Engineer: The target is a Flavobacteriaceae response regulator, possibly just one domain of it: MIEKNLNIALVDDDNDDRTLFELAISRIGIPSQLKMFKSGIELITYIRDPAIRRPDLLFLDLNMPNMDGLECLKEIKQDPGLRDITVIIYSTSCSEKDIEATFLEGANIYLNKPSDFNDLKKALKRILALDWQYQNSTLNRDNFLFRL

The starting minibinder is: QEEVEEEIREVRRRMRRLMRWMLQVMADDDMSPEEKEEAIERIRERLEENMRRLRRLRRRLRRLRRRQQ

Co-folded model of the target and the binder:
């Protein structure tokens, strides 16, 4: 297998959630580099710098102060230089409104935050192992909501 | 007062979640003792931060309740 070192970003204002995500990603055995951001504004400032390597995968919390996750998603998908970033919604929300809105705005997978450490590891392992070129080309509303 | 009470409930929920995850790490058969110790320490740090916030909120709530007496 050709080694792939995934460049992963997480945007989440919750210190606990960032810590738990980092712990889980470190345990799934897939080579990756993780950068964490406390806000959508912090992320947008970072990825608009042309000197940096953009994320391969962006995990994006919806409920954040100032610039919420849906606003951040819109900013990314409206920018031709950024719209190809694969975005995984990472939210406690189970509402159909949030799932539908993020699907229409171009997110690639909706992941409801697992309550269980083992479930988070399983979800991350599956998501990071996906063939994203294929997954993105076949994306529809039926395969948008991630199910373990 | 109501806002402070809601914040206390939220902090307590977050602390319960962190404790549950710590127990899951301790029970994980795929982690070495060294890996478990490192993970537990990081979760403990999050618990300590939440405990400090809880103490601050409880002090605020006590002050608010005294003014109503």

Where do they meet?

Analyst: The binder's two helices lie across target residues Asp14 to Arg27 and Pro114 to Lys121. The site offers acidic Asp14, Asp16, Asp17 and Glu22, hydrophobic Leu20, Leu23 and Phe117, and basic Arg27 and Lys121. All structures and binding effects here are computed, not measured in a laboratory.

Engineer: Does the binder mutation Arg17Val make the association less stable?

Analyst: Yes, it is predicted to be far less stable. Arg17, on the first helix, forms a salt bridge with target Asp17. Valine is short and uncharged, and no reliable complex emerges with it. The starting design remains the incumbent.

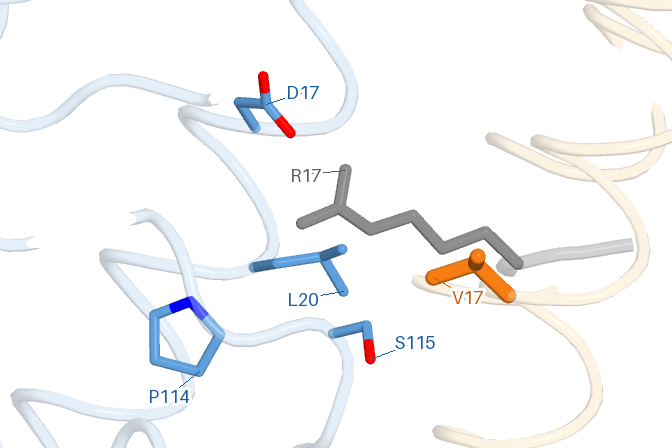
Arg17Val near target Asp17 and Leu20, with the old side chain gray, the new one orange and target residues blue. The close-ups each come from a single predicted structure, whose polar contacts are dashed; only those that persist from model to model count as bonds in the text.

Engineer: Does the binder bind better with Arg17Gln+Arg20Lys+Asp30Gln?

Analyst: No, predicted binding is worse, and the binder's placement is uncertain. Gln17 gives up the charge that pairs with target Asp17, while binder Arg20 and Asp30 only graze target Ser115 and Arg27, respectively. The effects can't be separated.

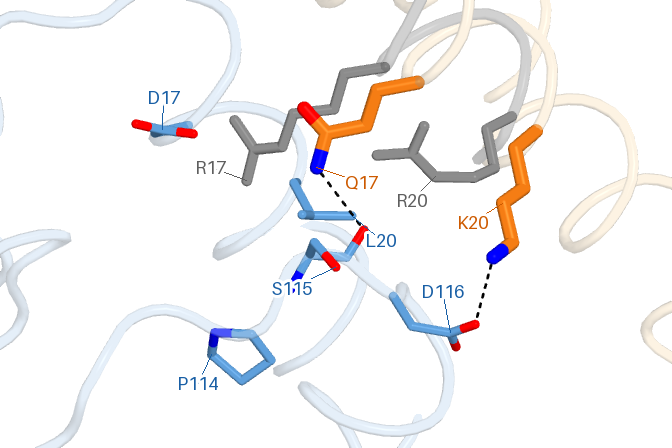
Arg17Gln and Arg20Lys near target Asp17, Ser115 and Asp116.

Engineer: Is Asp28Asn deleterious to binding?

Analyst: Yes, severely so in the prediction. Asp28, in the binder's loop, pairs with target Lys121. Asparagine keeps the shape without the charge and yields no dependable docking, which suggests the charge matters.

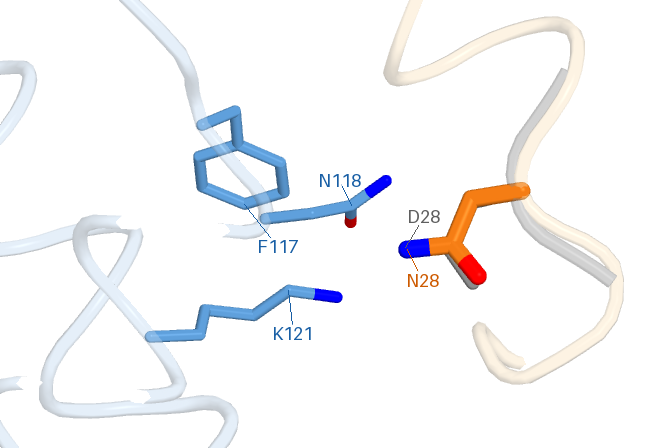
Asp28Asn, overlaid on the incumbent's pose, near target Phe117 and Lys121.

Engineer: Does Arg14Lys+Gln24His+Arg46His destabilize the complex?

Analyst: Yes, computed stability falls sharply, leaving no clear pose. In the incumbent, Arg14 bridges to target Asp14 and Asp16, Gln24 hydrogen-bonds to the target's Phe117 backbone, and Arg46 pairs with target Asp16. Any of the replacements could spoil that geometry.

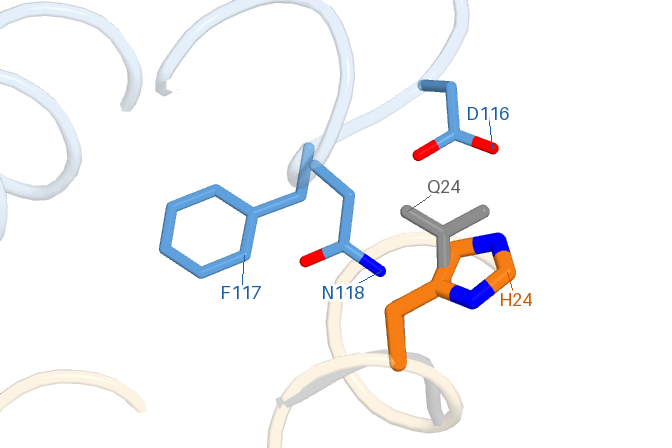
Gln24His, overlaid on the incumbent's pose, near target Asp116 and Phe117.

Engineer: Is binding better with Glu35Leu+Arg46Tyr?

Analyst: No, it is expected to be much worse. These second-helix residues form salt bridges, Glu35 with target Arg27 and Arg46 with target Asp16. Both replacements are neutral, and with the complex unresolved, neither can be singled out.

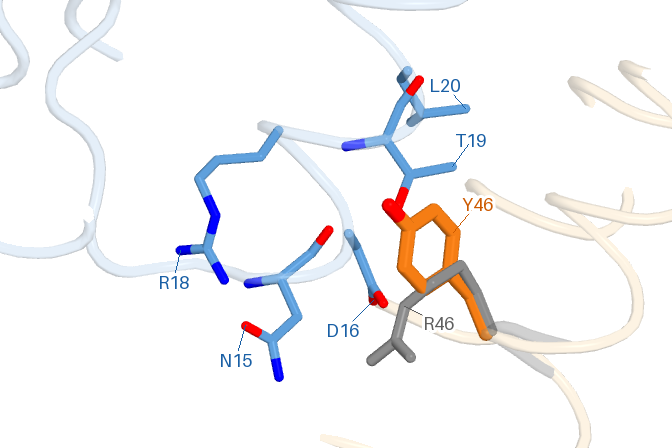
Arg46Tyr, overlaid on the incumbent's pose, near target Asn15, Asp16 and Thr19.

Engineer: Is Arg14Asp harmful?

Analyst: Yes, the predicted harm is large. An acid replaces the arginine facing target Asp14 and Asp16, probably turning attraction into repulsion. The variant has no trustworthy placement.

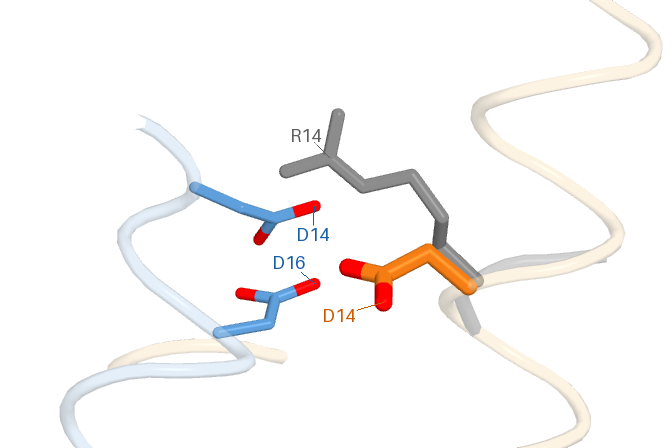
Arg14Asp, overlaid on the incumbent's pose, near target Asp14 and Asp16.

Engineer: Does Ala39Asp make the association less stable?

Analyst: No, the modelled association becomes more stable. Ala39, on the second helix, rests against target Leu23. Aspartate keeps that contact and adds a salt bridge to target Arg27, which binder Glu38 now also engages. That likely outweighs binder Arg42's lost packing against target Glu22. This variant becomes the incumbent.

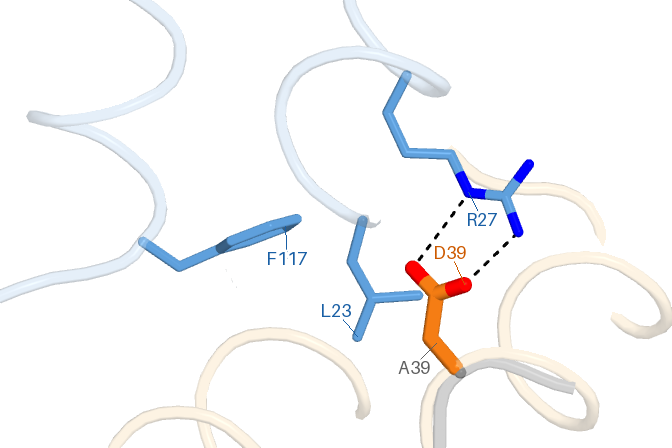
Ala39Asp near target Leu23 and Arg27.

Engineer: Does it bind better with Trp21Met+Asp28Ser?

Analyst: No, far worse by prediction. Met21 still reaches target Leu20 and Phe117, but loses tryptophan's contacts with Asp116 and Leu120 and its hydrogen bond to the Ser115 backbone. Ser28 only brushes target Lys121, and binder Glu35 loses its bridge to target Arg27. New links from binder Asp30 to Lys121 and binder Gln24 to Asp116 apparently don't compensate. Given Asp28Asn, the missing charge at 28 is a plausible cause.

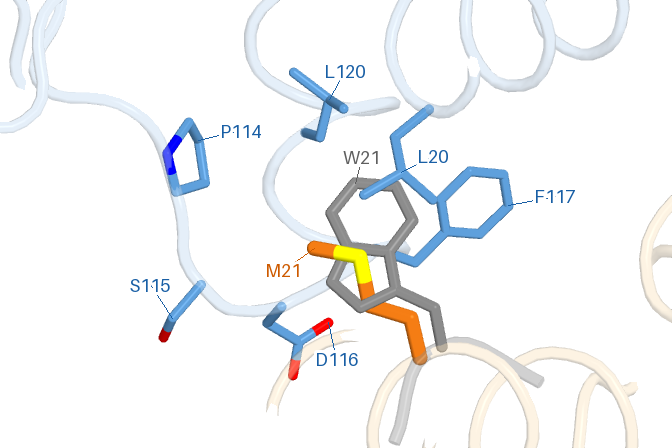
Trp21Met near target Leu20, Ser115, Phe117 and Leu120.

Engineer: Is Glu10Arg+Arg17Gln+Asn50Asp deleterious?

Analyst: Yes, strongly, with no credible complex predicted. Binder Glu10 has no stable contact to lose, but Gln17 forfeits the bridge to target Asp17. Asp50 puts an acid where asparagine hydrogen-bonds to target Asp16, so repulsion may contribute.

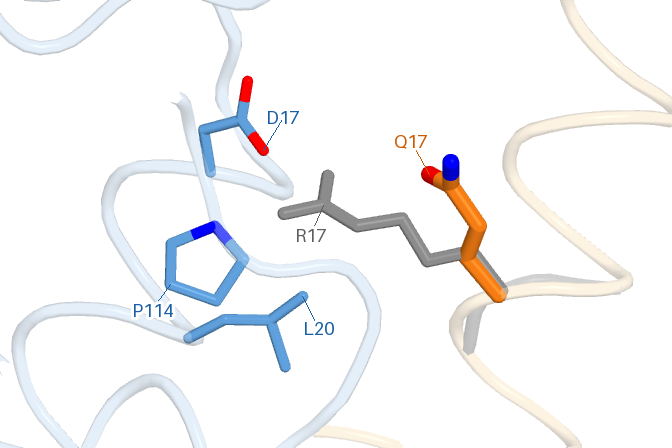
Arg17Gln, overlaid on the incumbent's pose, near target Asp17 and Leu20.

Engineer: Does Leu18Gln+Arg20Phe+Arg42Glu weaken the association?

Analyst: Yes, greatly in the model, and the docking is unclear. Polar glutamine replaces a leucine lying against target Leu20 and Asp16, and phenylalanine replaces a marginal contact with target Ser115. Glu42 reverses the charge that pairs with target Glu22. The first and last look most suspect, though neither is isolated.

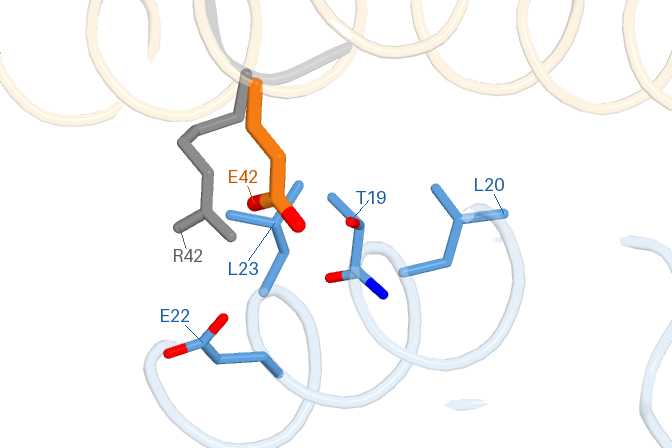
Arg42Glu, overlaid on the incumbent's pose, near target Thr19, Glu22 and Leu23.

Engineer: Is binding better with Asn50Lys?

Analyst: No, it is predicted to be about the same. On the second helix, a hydrogen bond to target Asp16 becomes a salt bridge. Either polar partner seems to serve, and the incumbent keeps Asn50.

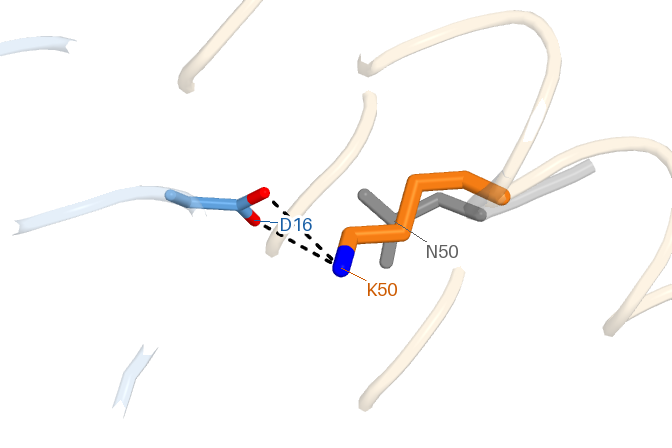
Asn50Lys near target Asp16.

Engineer: Is Asp39Pro+Ile43His+Arg46Tyr detrimental?

Analyst: Yes, the computed penalty is large, and no pose is convincing. Proline removes the bridge to target Arg27 and may kink the helix. Histidine brings polarity where Ile43 meets target Leu23, and tyrosine cannot form Arg46's salt bridge with target Asp16. All could contribute.

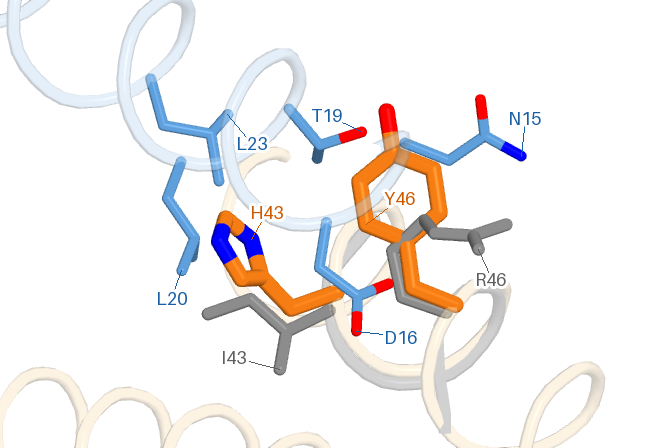
Arg46Tyr and Ile43His, overlaid on the incumbent's pose, near target Asp16 and Leu23.

Engineer: Does Arg17Ser+Gln24Asn+Arg46Lys make the complex less stable?

Analyst: Yes, much less stable in the prediction, which settles on no firm arrangement. Each side chain gets shorter, potentially losing its hold on the target: position 17 on Asp17, 24 on the Phe117 backbone, and 46 on Asp16.

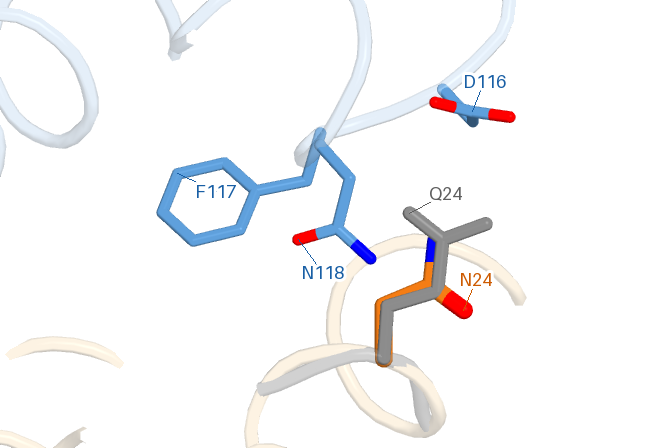
Gln24Asn, overlaid on the incumbent's pose, near target Asp116 and Phe117.

Engineer: Does it bind better with Arg46Lys alone?

Analyst: No, modelled binding is far worse, again without a secure pose. Arg46 lies against target Asn15 and Thr19 while bridging to Asp16. Lysine keeps the charge, so arginine's reach and flat, hydrogen-bonding guanidinium group probably matter.

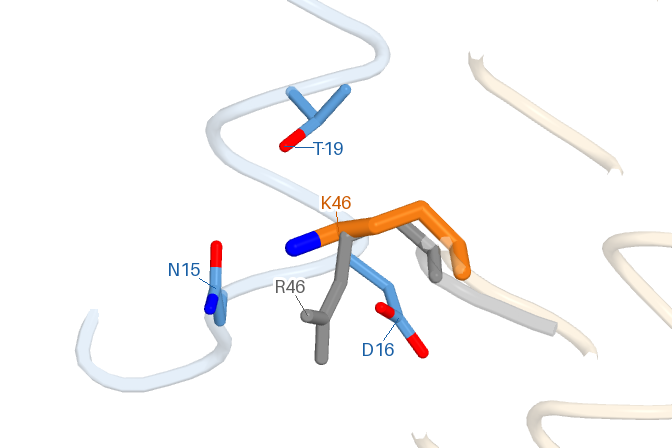
Arg46Lys, overlaid on the incumbent's pose, near target Asn15, Asp16 and Thr19.

Engineer: Is Asn50Ala deleterious?

Analyst: Yes, it is predicted to be very damaging, and the placement becomes doubtful. Alanine cannot hydrogen-bond to target Asp16. Since lysine is tolerated, this position seems to need a donor for that acid.

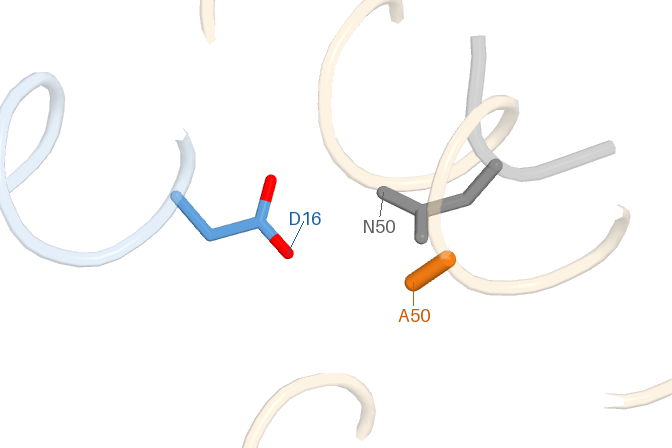
Asn50Ala, overlaid on the incumbent's pose, near target Asp16.

Engineer: Does Glu6Arg+Trp21Ala+Arg59Ala destabilize the association?

Analyst: No, computed stability rises. Of tryptophan's broad contacts with the target, Ala21 keeps only Phe117, while binder Gln24 gains contact with target Asn118. Binder positions 6 and 59 make no lasting contact before or after. The contacts don't readily explain the gain, and no single mutation can claim it. This variant is the new incumbent.

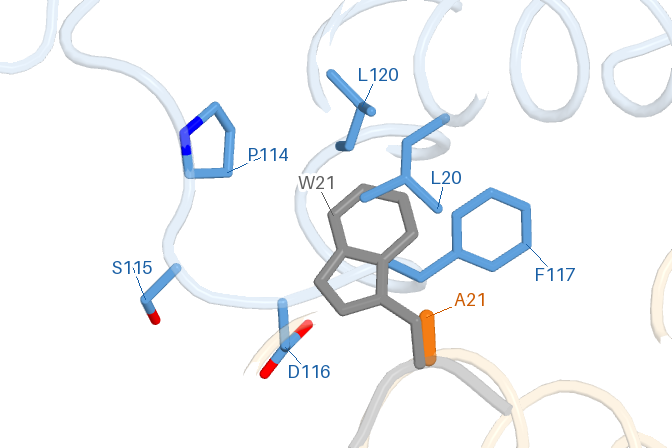
Trp21Ala near target Leu20, Ser115, Phe117 and Leu120.

Engineer: Is binding better with Arg17Gln+Glu35Gln?

Analyst: Yes, predicted binding improves. Position 17 leaves target Asp17 and Leu20 to nestle against Ser115 and hydrogen-bond to its backbone. Binder Arg14 takes over Asp17, and binder Arg14 and Arg46 gain packing against target Asp16 as binder Leu18 loses it. Gln35 still touches target Arg27, without the salt bridge.

Earlier Gln17 variants carry other mutations and retain Trp21, which itself bonds to the Ser115 backbone, so Ala21 may free that spot. Both mutations join the incumbent.

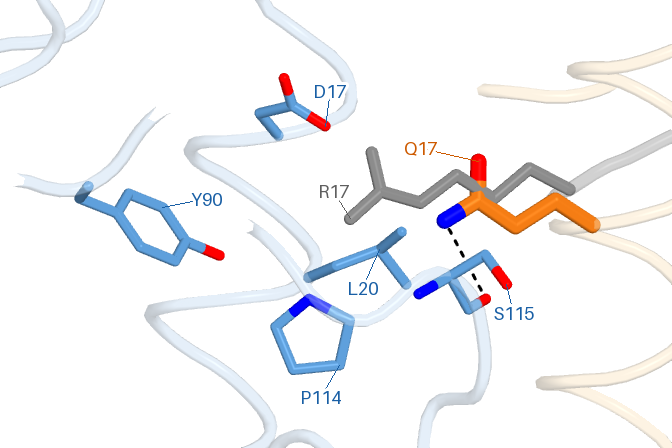
Arg17Gln near target Asp17, Leu20 and Ser115.

Engineer: Is Arg14Pro+Gln17Phe+Leu18Ile harmful?

Analyst: Yes, the expected loss is large, with no well-defined complex. Proline removes the bridges to target Asp14, Asp16 and Asp17 and may disrupt the first helix. Phenylalanine's side chain cannot hydrogen-bond to target Ser115, and isoleucine changes the shape meeting target Leu20. Their separate costs are unknown.

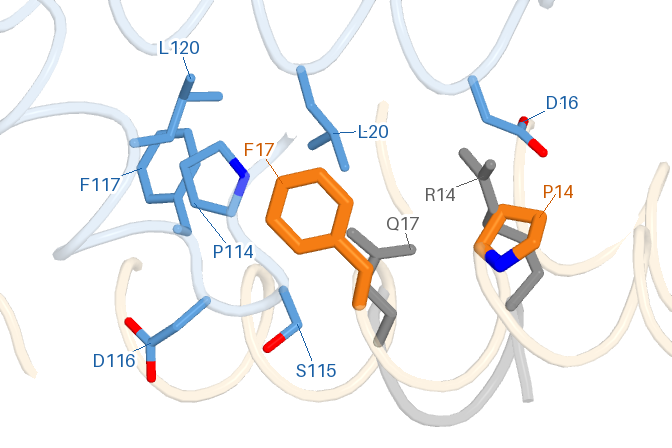
Gln17Phe and Arg14Pro, overlaid on the incumbent's pose, near target Asp16, Leu20 and Ser115.

Engineer: Does Gln35Glu make the association less stable?

Analyst: No, predicted stability is about the same. Glutamate restores a salt bridge to target Arg27, perhaps redundant beside binder Glu38 and Asp39. This points to Arg17Gln as the source of the earlier pair's gain. The incumbent keeps Gln35.

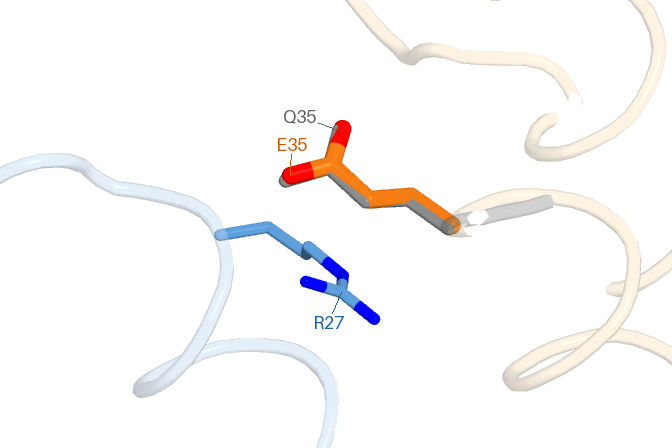
Gln35Glu near target Arg27.

Engineer: Which design is best overall?

Analyst: The one carrying Glu6Arg+Arg17Gln+Trp21Ala+Glu35Gln+Ala39Asp+Arg59Ala. It is predicted to bind far better than the start, with a confidently modelled interface. Its sequence is: QEEVEREIREVRRRMRQLMRAMLQVMADDDMSPEQKEEDIERIRERLEENMRRLRRLRARLRRLRRRQQ

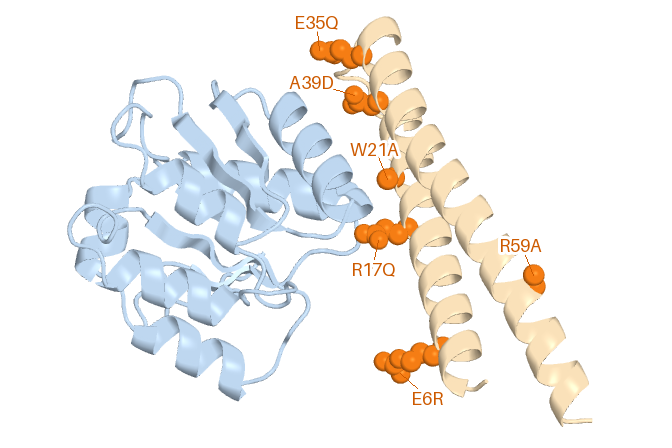
The final complex, with the target pale blue, the binder pale orange and side chains that differ from the start as orange spheres.

Engineer: What does this target want from a binder?

Analyst: The predictions favor matched charges around a hydrophobic middle. The target's Asp14, Asp16 and Asp17 patch suits arginines at binder positions 14 and 46, plus a hydrogen-bond donor such as asparagine or lysine at 50. Target Lys121 and Arg27 favor aspartates at binder 28 and 39, while 35 accepts glutamine or glutamate.

The best model also pairs binder Arg42 with target Glu22 and sets binder Leu18, Val25 and Ile43 against target Leu20, Phe117 and Leu23, though none is tested alone. Binder Gln17 and Gln24 bond to the target backbone at Ser115, Phe117 and Asn118, and alanine suffices at 21 in this setting.

The predictions argue against an acid at binder 14, valine at 17 in the starting design, and alanine at 50. They also disfavor two seemingly conservative swaps, asparagine at 28 and lysine at 46.